Minibinder design against the DUF4286 domain-containing protein from Sphingobacteriaceae

Target sequence: MPEDYYLSRMILFNITHIISDQKVLAYTEWLKTEYIPLVKAHSLFEEIRLLKILDSPNEGHSFSLQLLANNREDILKFKESLFTILQQKMQGDFYGHLFLFDTLMEYID

Starting binder sequence: MKTKLVKVKSPLDTLVPSRKTGELIKINVPGNGSMFVDKDDTEEEVKKKIYKLLAKDTKITIEEIR

The two are predicted to dock like this:
Amino acid sequence: MPEDYYLSRMILFNITHIISDQKVLAYTEWLKTEYIPLVKAHSLFEEIRLLKILDSPNEGHSFSLQLLANNREDILKFKESLFTILQQKMQGDFYGHLFLFDTLMEYID
Amino acid sequence: MKTKLVKVKSPLDTLVPSRKTGELIKINVPGNGSMFVDKDDTEEEVKKKIYKLLAKDTKITIEEIR
């Protein structure tokens, strides 16, 4: 086995997006029509999911953007480029309205 | 644009798909929170803006403002 763990050790980078009532429609439209297509075009991830979090205790609208990578190097590339684009959008059009929460995880199964 | 980045440590609920079934499992884990706010917001004003979005009983620690 090429390092018995290598193929079973996929990396999941989850970004939870919590957005105000006022901005949720504009933000989700931008995510779906501009940001996610741009992320897909960079070919860093085996899988990209955008999910609405139901029954969240948060006051804002919560969404999970899940980025499944083969290795941590692809996460680093994302953080240096595409994550910066997200942060610029959040600073520009969504300051005061958008909270991001990220967690990096490794599958161990 | 006169904004600043607030960084926050908080355990927040995260959804993880099960590798076995694909079913989403909610977990509560430490993570990195962030929000841009107005540059001249006080810490109290920053907290008010955060709690407009987060659950009211969420414990947060503000670690960095830049």
């Amino acid at each position: 086995m090429p390092e018995d763990y290598y193929l079973s050790r996929m990396i999941l980078f989850n970004i939870t997006h919590i957005i105000s009532d006022q901005k949720v429609l504009a933000y989700t439209e931008w995510l779906k029509t501009e940001y996610i297509p741009l992320v897909k075009a960079h070919s860093l991830f085996e899988e990209i999911r955008l999910l609405k979090i139901l029954d969240s205790p948060n006051e804002g609208h919560s969404f999970s953007l899940q980025l499944l990578a083969n290795n941590r190097e692809d996460i680093l590339k994302f953080k240096e480029s595409l994550f910066t684009i997200l942060q610029q959008k959040m600073q520009g059009d969504f300051y005061g309205h958008l909270f991001l929460f990220d967690t990096l995880m490794e599958y161990i199964d | 644009m006169k904004t600043k980045l607030v960084k926050v440590k908080s355990p927040l609920d995260t959804l993880v798909p099960s590798r076995k079934t694909g079913e989403l499992i909610k977990i509560n884990v430490p993570g990195n929170g962030s929000m841009f706010v107005d540059k001249d917001d006080t810490e109290e004003e920053v907290k008010k803006k955060i709690y407009k979005l987060l659950a009211k009983d969420t414990k947060i620690t503000i670690e960095e403002i830049r």

Every structure here is a prediction, and every binding outcome is computed from those structures rather than measured.

1. The starting binder, the first baseline, receives D13P and V29L. D13, in its first strand, grazes target T16 and P57, while V29, in its second, rests on target T103. The pair is predicted to be tolerated, with no clear gain, and is not kept. L29 reaches target M105 as well as T103, and P13 only brushes target T16, so the added nonpolar contact is apparently too modest to matter here.

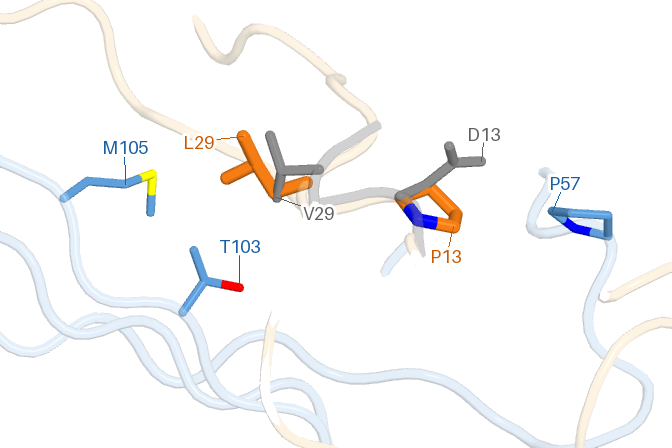
V29L and D13P beside target P57, T103 and M105, with old side chains gray, new ones orange and target residues blue. Only one of the repeated predictions is pictured each time, with dashes for its possible hydrogen bonds; the text follows the consensus of the predictions, so the two can differ.

2. This step makes S34F and L53Y. Binder S34 pairs its backbone with target L100; L53, in the binder's helix, nestles among target I18, I19, S20 and L98 and makes backbone hydrogen bonds with target E59 and G60. The result is predicted to impair binding severely, and the baseline stands. F34 adds contact with target F83 and M90, while Y53 bonds to the backbone of target G96 through L98 but loses target I19, S20 and G60. Tyrosine may fit the leucine site poorly, though F34 could also be responsible.

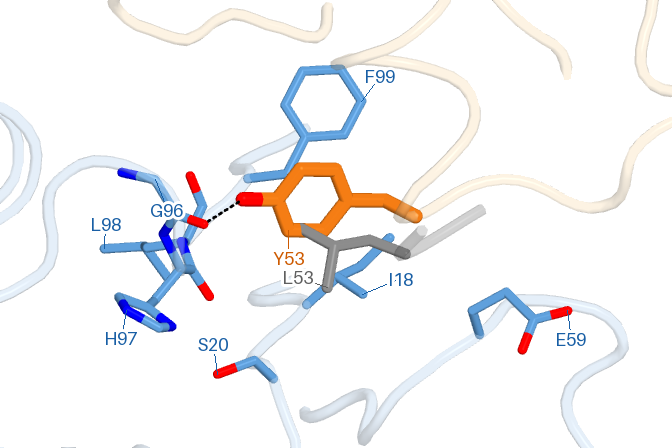
L53Y among target I18, S20, E59 and G96 through F99.

3. Binder substitutions L15P and L24R replace two leucines. L15 touches target I53 and hydrogen-bonds through its backbone to target Q66; L24 lies against target L51. The change is predicted to be very damaging and is dropped. No reliable bound arrangement emerges, so new contacts are unknown. Proline lacks a backbone NH and may distort the strand, while arginine brings charge to a nonpolar patch.

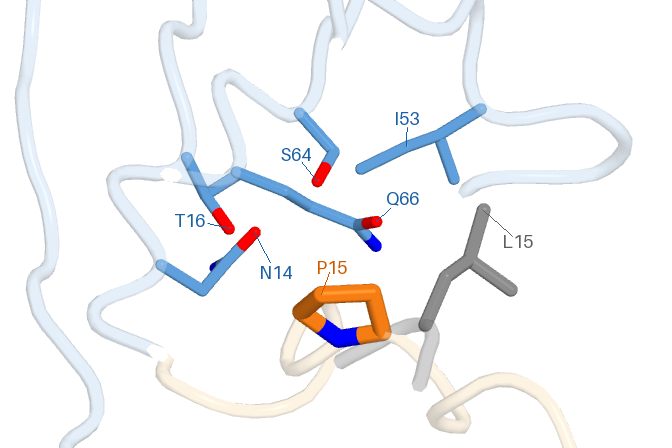
L15P near target I53, S64 and Q66.

4. L54M and A55N alter a binder loop, where L54 meets target F99, and A55 touches target P57 and bonds through its backbone to target N58. Together they are predicted to impair binding, so neither is kept. M54 and N55 preserve those interactions and only small shifts appear elsewhere, so the contacts do not explain the decline.

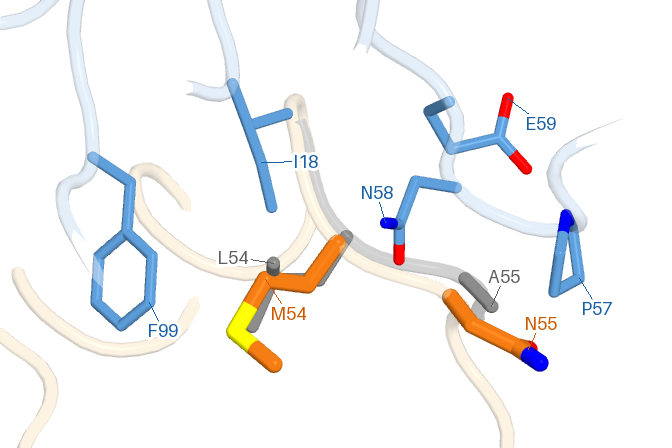
L54M and A55N with target P57, N58 and F99.

5. L12Y, P17F, G33M and F36T span both binder strands. L12 contacts target F101, P17 meets target Q66 and Y107, and G33 skims target F99 through F101. F36 lies against target M90, Q91 and Y95, its backbone paired with target G96. The set is predicted to be highly damaging and is discarded. The binder cannot be placed with confidence; losing the ring at 36 or crowding the other sites are plausible causes.

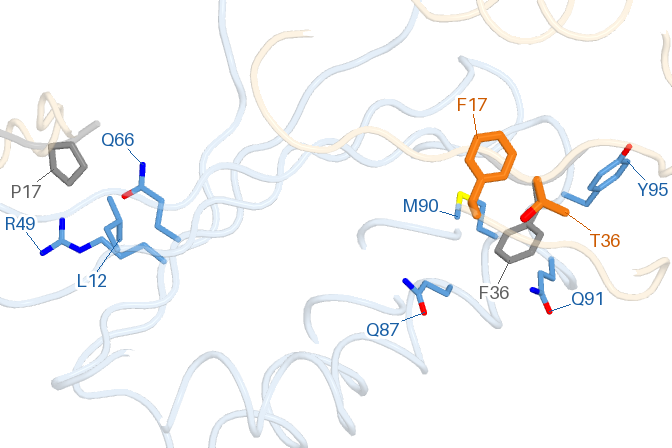
F36T and P17F with target Q66, M90, Q91 and Y95.

6. The binder's second strand takes L24Y, N32H, F36T and D38W. L24 touches target L51, N32 hydrogen-bonds to target D102, F36 covers target M90, Q91 and Y95, and D38 also meets target Y95. Predicted binding is greatly impaired, leaving the baseline in place. There is no dependable complex to inspect. F36T recurs from step 5, which suggests that threonine is too small here, although neither step isolates it.

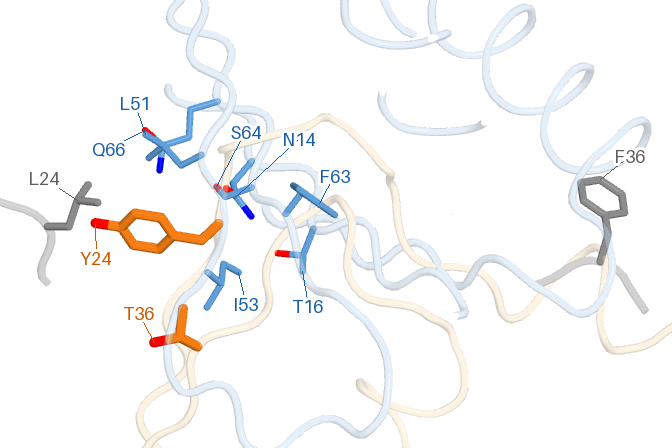
F36T and L24Y, overlaid on the baseline's pose, with target L51, I53, S64 and Q66.

7. V16W and R19V come next. Binder V16 sits against target M105, while R19, in a loop, contacts target Y107 and forms a salt bridge with target D109. The pair is predicted to be strongly damaging and is set aside. W16 still meets target M105 and V19 target Y107, but the salt bridge disappears, as does the backbone bond between binder F36 and target G96. Tryptophan's bulk may shift the binder, and the lost charge pair may contribute.

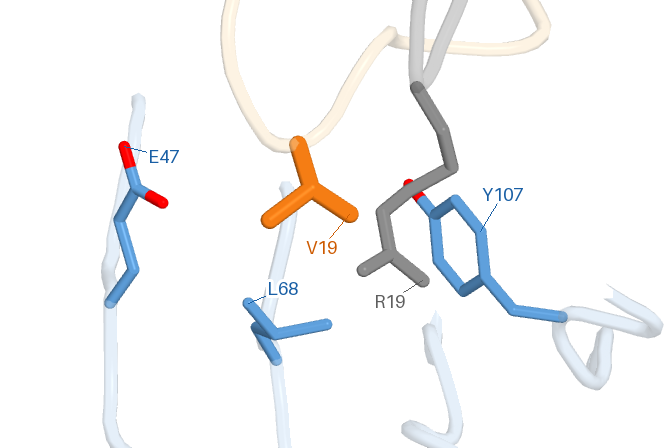
R19V with target E47, L68 and Y107, the old binder overlaid on the new pose.

8. R19I and L53P change the binder arginine paired with target D109 and the leucine seated among target I18, I19, S20 and L98. They are predicted to impair binding sharply, and the baseline holds. The modelled placement is uncertain. Proline could disturb the helix and its backbone bonds to target E59 and G60, though its effect cannot be separated from that of R19I.

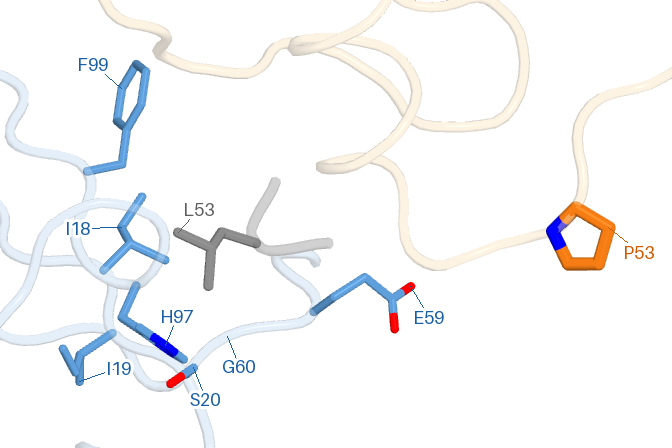
L53P, superimposed on the baseline's pose, with target I18, I19, S20, E59 and G60.

9. This step combines V8Y, S10V, L12W and N32I. Binder V8 contacts target F99, L12 and more faintly S10 touch target F101, and N32 bonds to target D102. The combination is predicted to be severely damaging and goes no further. No credible binding geometry results. Larger rings may crowd the target's phenylalanines, and isoleucine's side chain cannot hydrogen-bond as asparagine's does.

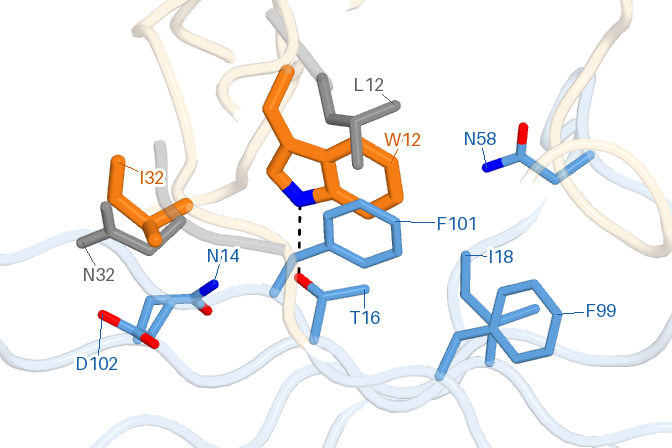
L12W and N32I near target F99, F101 and D102.

10. The binder receives M1L, L12V, R19F and N32Y. M1 has no consistent partner, whereas L12 meets target F101, R19 target Y107 and D109, and N32 target D102. A large impairment of binding is predicted, so the baseline is unchanged. Without a trustworthy complex the cause is open, but shortening residue 12 and replacing the partners of the target aspartates could each play a part.

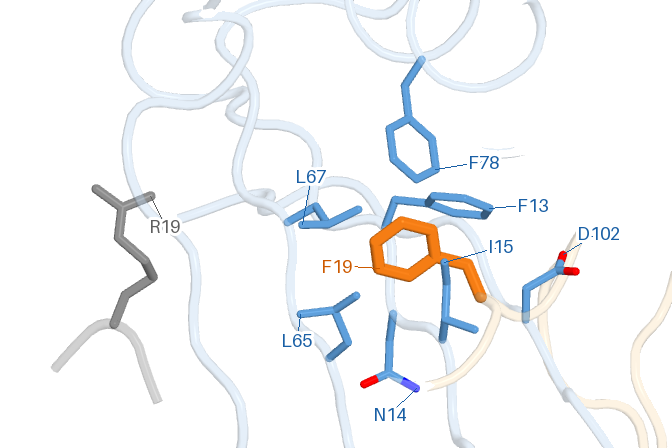
R19F, placed on the baseline's pose, with target residues including F13, N14, I15 and D102.

11. R19L and L53E remove the binder's positive charge beside target D109 and replace the leucine that contacts target I18, I19, S20 and L98. This pair is predicted to be very damaging and is not retained. The binder finds no well-defined position. Burying glutamate among nonpolar side chains would probably be costly, consistent with a preference for leucine at 53, although every replacement there has come with another substitution.

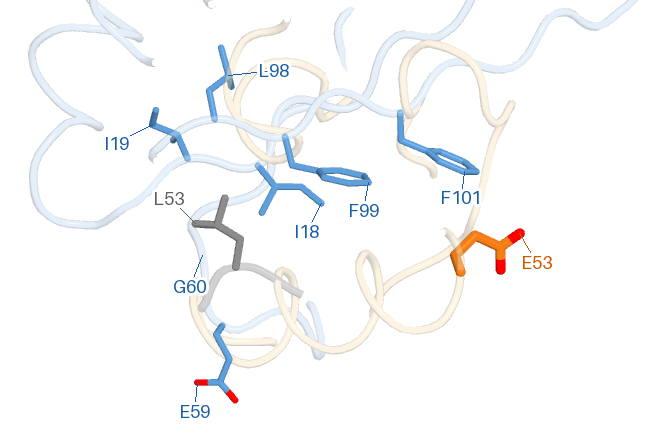
L53E, overlaid on the baseline's pose, with target I18, I19, L98 and F99.

12. K26L, V29L, F36W and I50M enter together. Binder K26 grazes target D55, V29 rests on target T103, F36 lies against target M90, Q91 and Y95, and I50, in the helix, just reaches target F99. The set is predicted to improve binding greatly and becomes the baseline. W36 keeps the phenylalanine's contacts and adds hydrogen bonding to target Q87. M50 settles against target F99, L26 brushes target I53 and P57, and L29 stays on target T103. Tryptophan's broad ring and NH donor plausibly suit this partly polar helix surface, and flexible methionine may fill space beside target F99. No substitution can be credited alone, though V29L brings no clear gain alongside D13P in step 1.

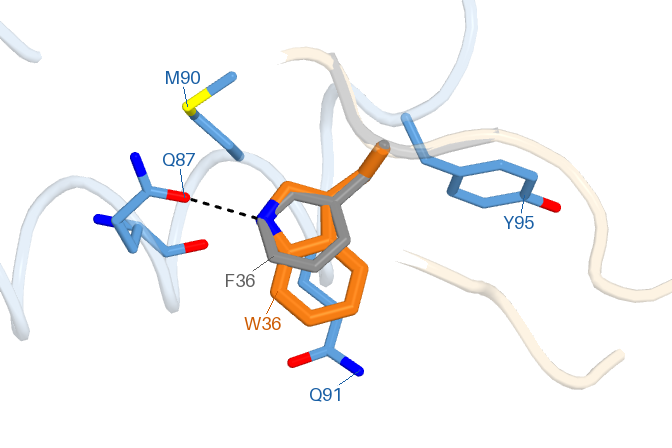
F36W with target Q87, M90, Q91 and Y95.

13. P11N and D13P move a proline along the binder's first strand. P11 lightly touches target F101, and D13 skims target T16 and P57. The pair is predicted to be advantageous, and both join the baseline. N11 remains marginal, but P13 now sits against target P57, and binder L53 gains contact with target I18 and F99. The relocated proline may seat the strand better. Since D13P also appears in the neutral step 1, the benefit may depend on P11N or on the substitutions from step 12.

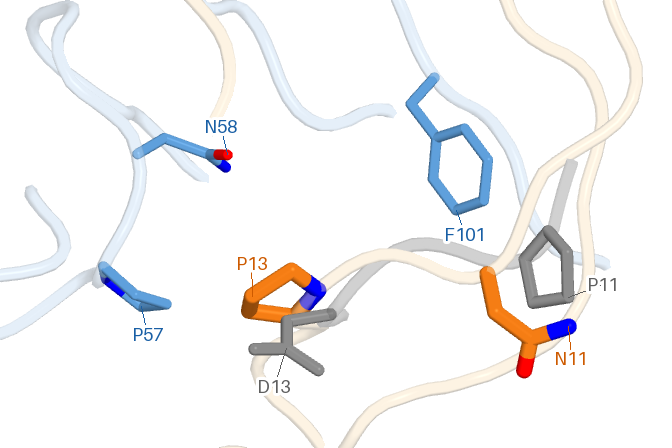
D13P and P11N near target P57, N58 and F101.

14. The substitutions here are R19H and L26I. In this baseline, binder R19 only grazes target D109, and L26 rests on target I53. The changes are predicted to be tolerated, leaving binding about level, and are not adopted. Each new residue keeps its predecessor's contact, which suggests that either branched nonpolar side chain serves at 26 and that arginine at 19 now contributes little.

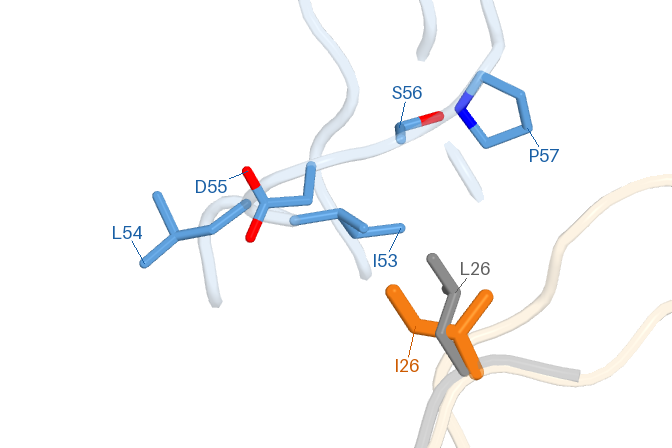
L26I beside target I53 through P57.

15. S10D, V16N, L54I and A55L are applied to the binder. S10 skims target F101, V16 contacts target M105, L54 meets target F99, and A55 lies by target P57 and N58. They are predicted to impair binding heavily, and the baseline stays. No convincing complex forms in the prediction. Polar groups at 10 and 16 may suit their nonpolar neighbours poorly, and, as in step 4, the loop may be sensitive to side-chain shape.

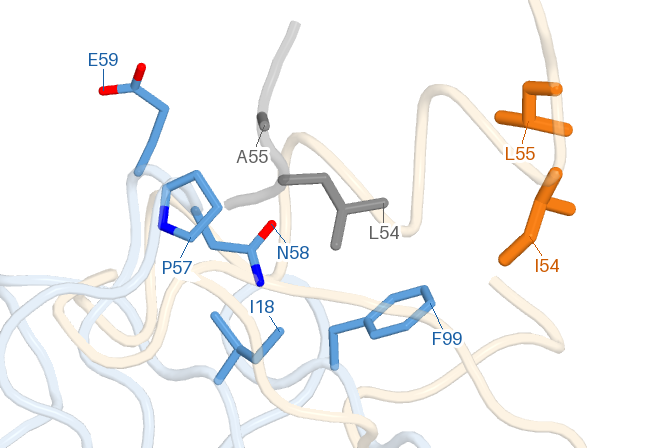
L54I and A55L, superimposed on the baseline's pose, with target P57, N58 and F99.

16. L26R and L54E put charges in place of the binder leucines touching target I53 and F99, respectively. The step is predicted to be highly damaging and is rejected. The binder's position is too uncertain to assign contacts. Both sites probably prefer nonpolar partners, though the starting design accommodates lysine at 26, making L54E the likelier cause.

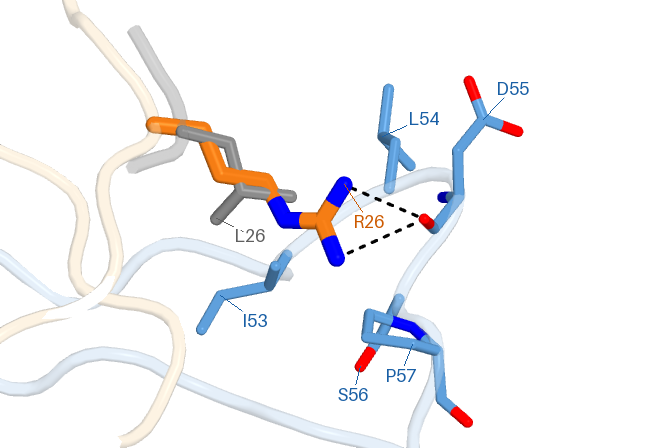
L26R beside target I53 through P57.

The best design overall is the baseline from step 13, which carries P11N, D13P, K26L, V29L, F36W and I50M. It is predicted to bind far better than the start, and its interface is modelled with confidence.

Final binder sequence: MKTKLVKVKSNLPTLVPSRKTGELILINLPGNGSMWVDKDDTEEEVKKKMYKLLAKDTKITIEEIR

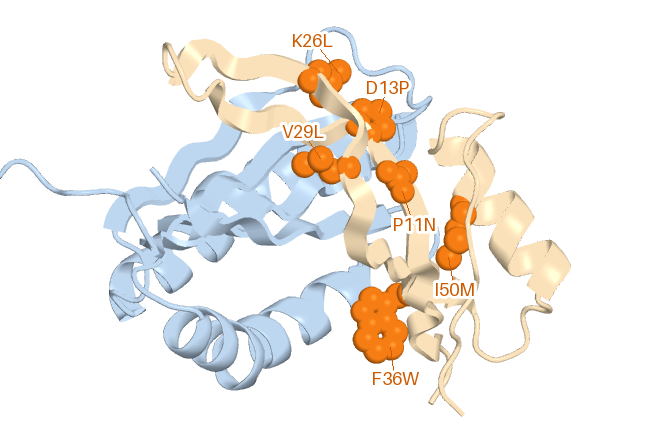
The whole final complex, with the target pale blue, the binder pale orange and side chains that differ from the start as orange spheres.

The predictions favor a binder strand that pairs with the target's backbone: binder N32, S34 and W36 bond to target D102, L100 and G96, respectively. Along that strand they favor asparagine at 32 and a large aromatic at 36, where tryptophan covers target M90, Q91 and Y95 and hydrogen-bonds to target Q87.

Around this pairing, they favor nonpolar side chains of moderate size. Binder V8, L12, M35, M50, L53 and L54 surround target F99, with L53 also reaching target I18, I19 and L98. Binder L15 and L26 cover target I53, binder V16 and L29 meet target M105, and the compact binder residues P13 and A55 lie against target P57. In the final design, histidine at 19 with isoleucine at 26 is predicted to be tolerated.

The predictions argue against proline at binder positions 15 and 53, charged or polar replacements at 16, 24, 53 and 54, threonine at 36, losing asparagine at 32, and bulky aromatics at 12, 16 and 53. Each of these cautions is inferred from substitutions made in combination. Added contacts alone are not enough, as step 2 shows; the favored designs extend the packing while keeping the backbone hydrogen bonds along the second strand and at L53.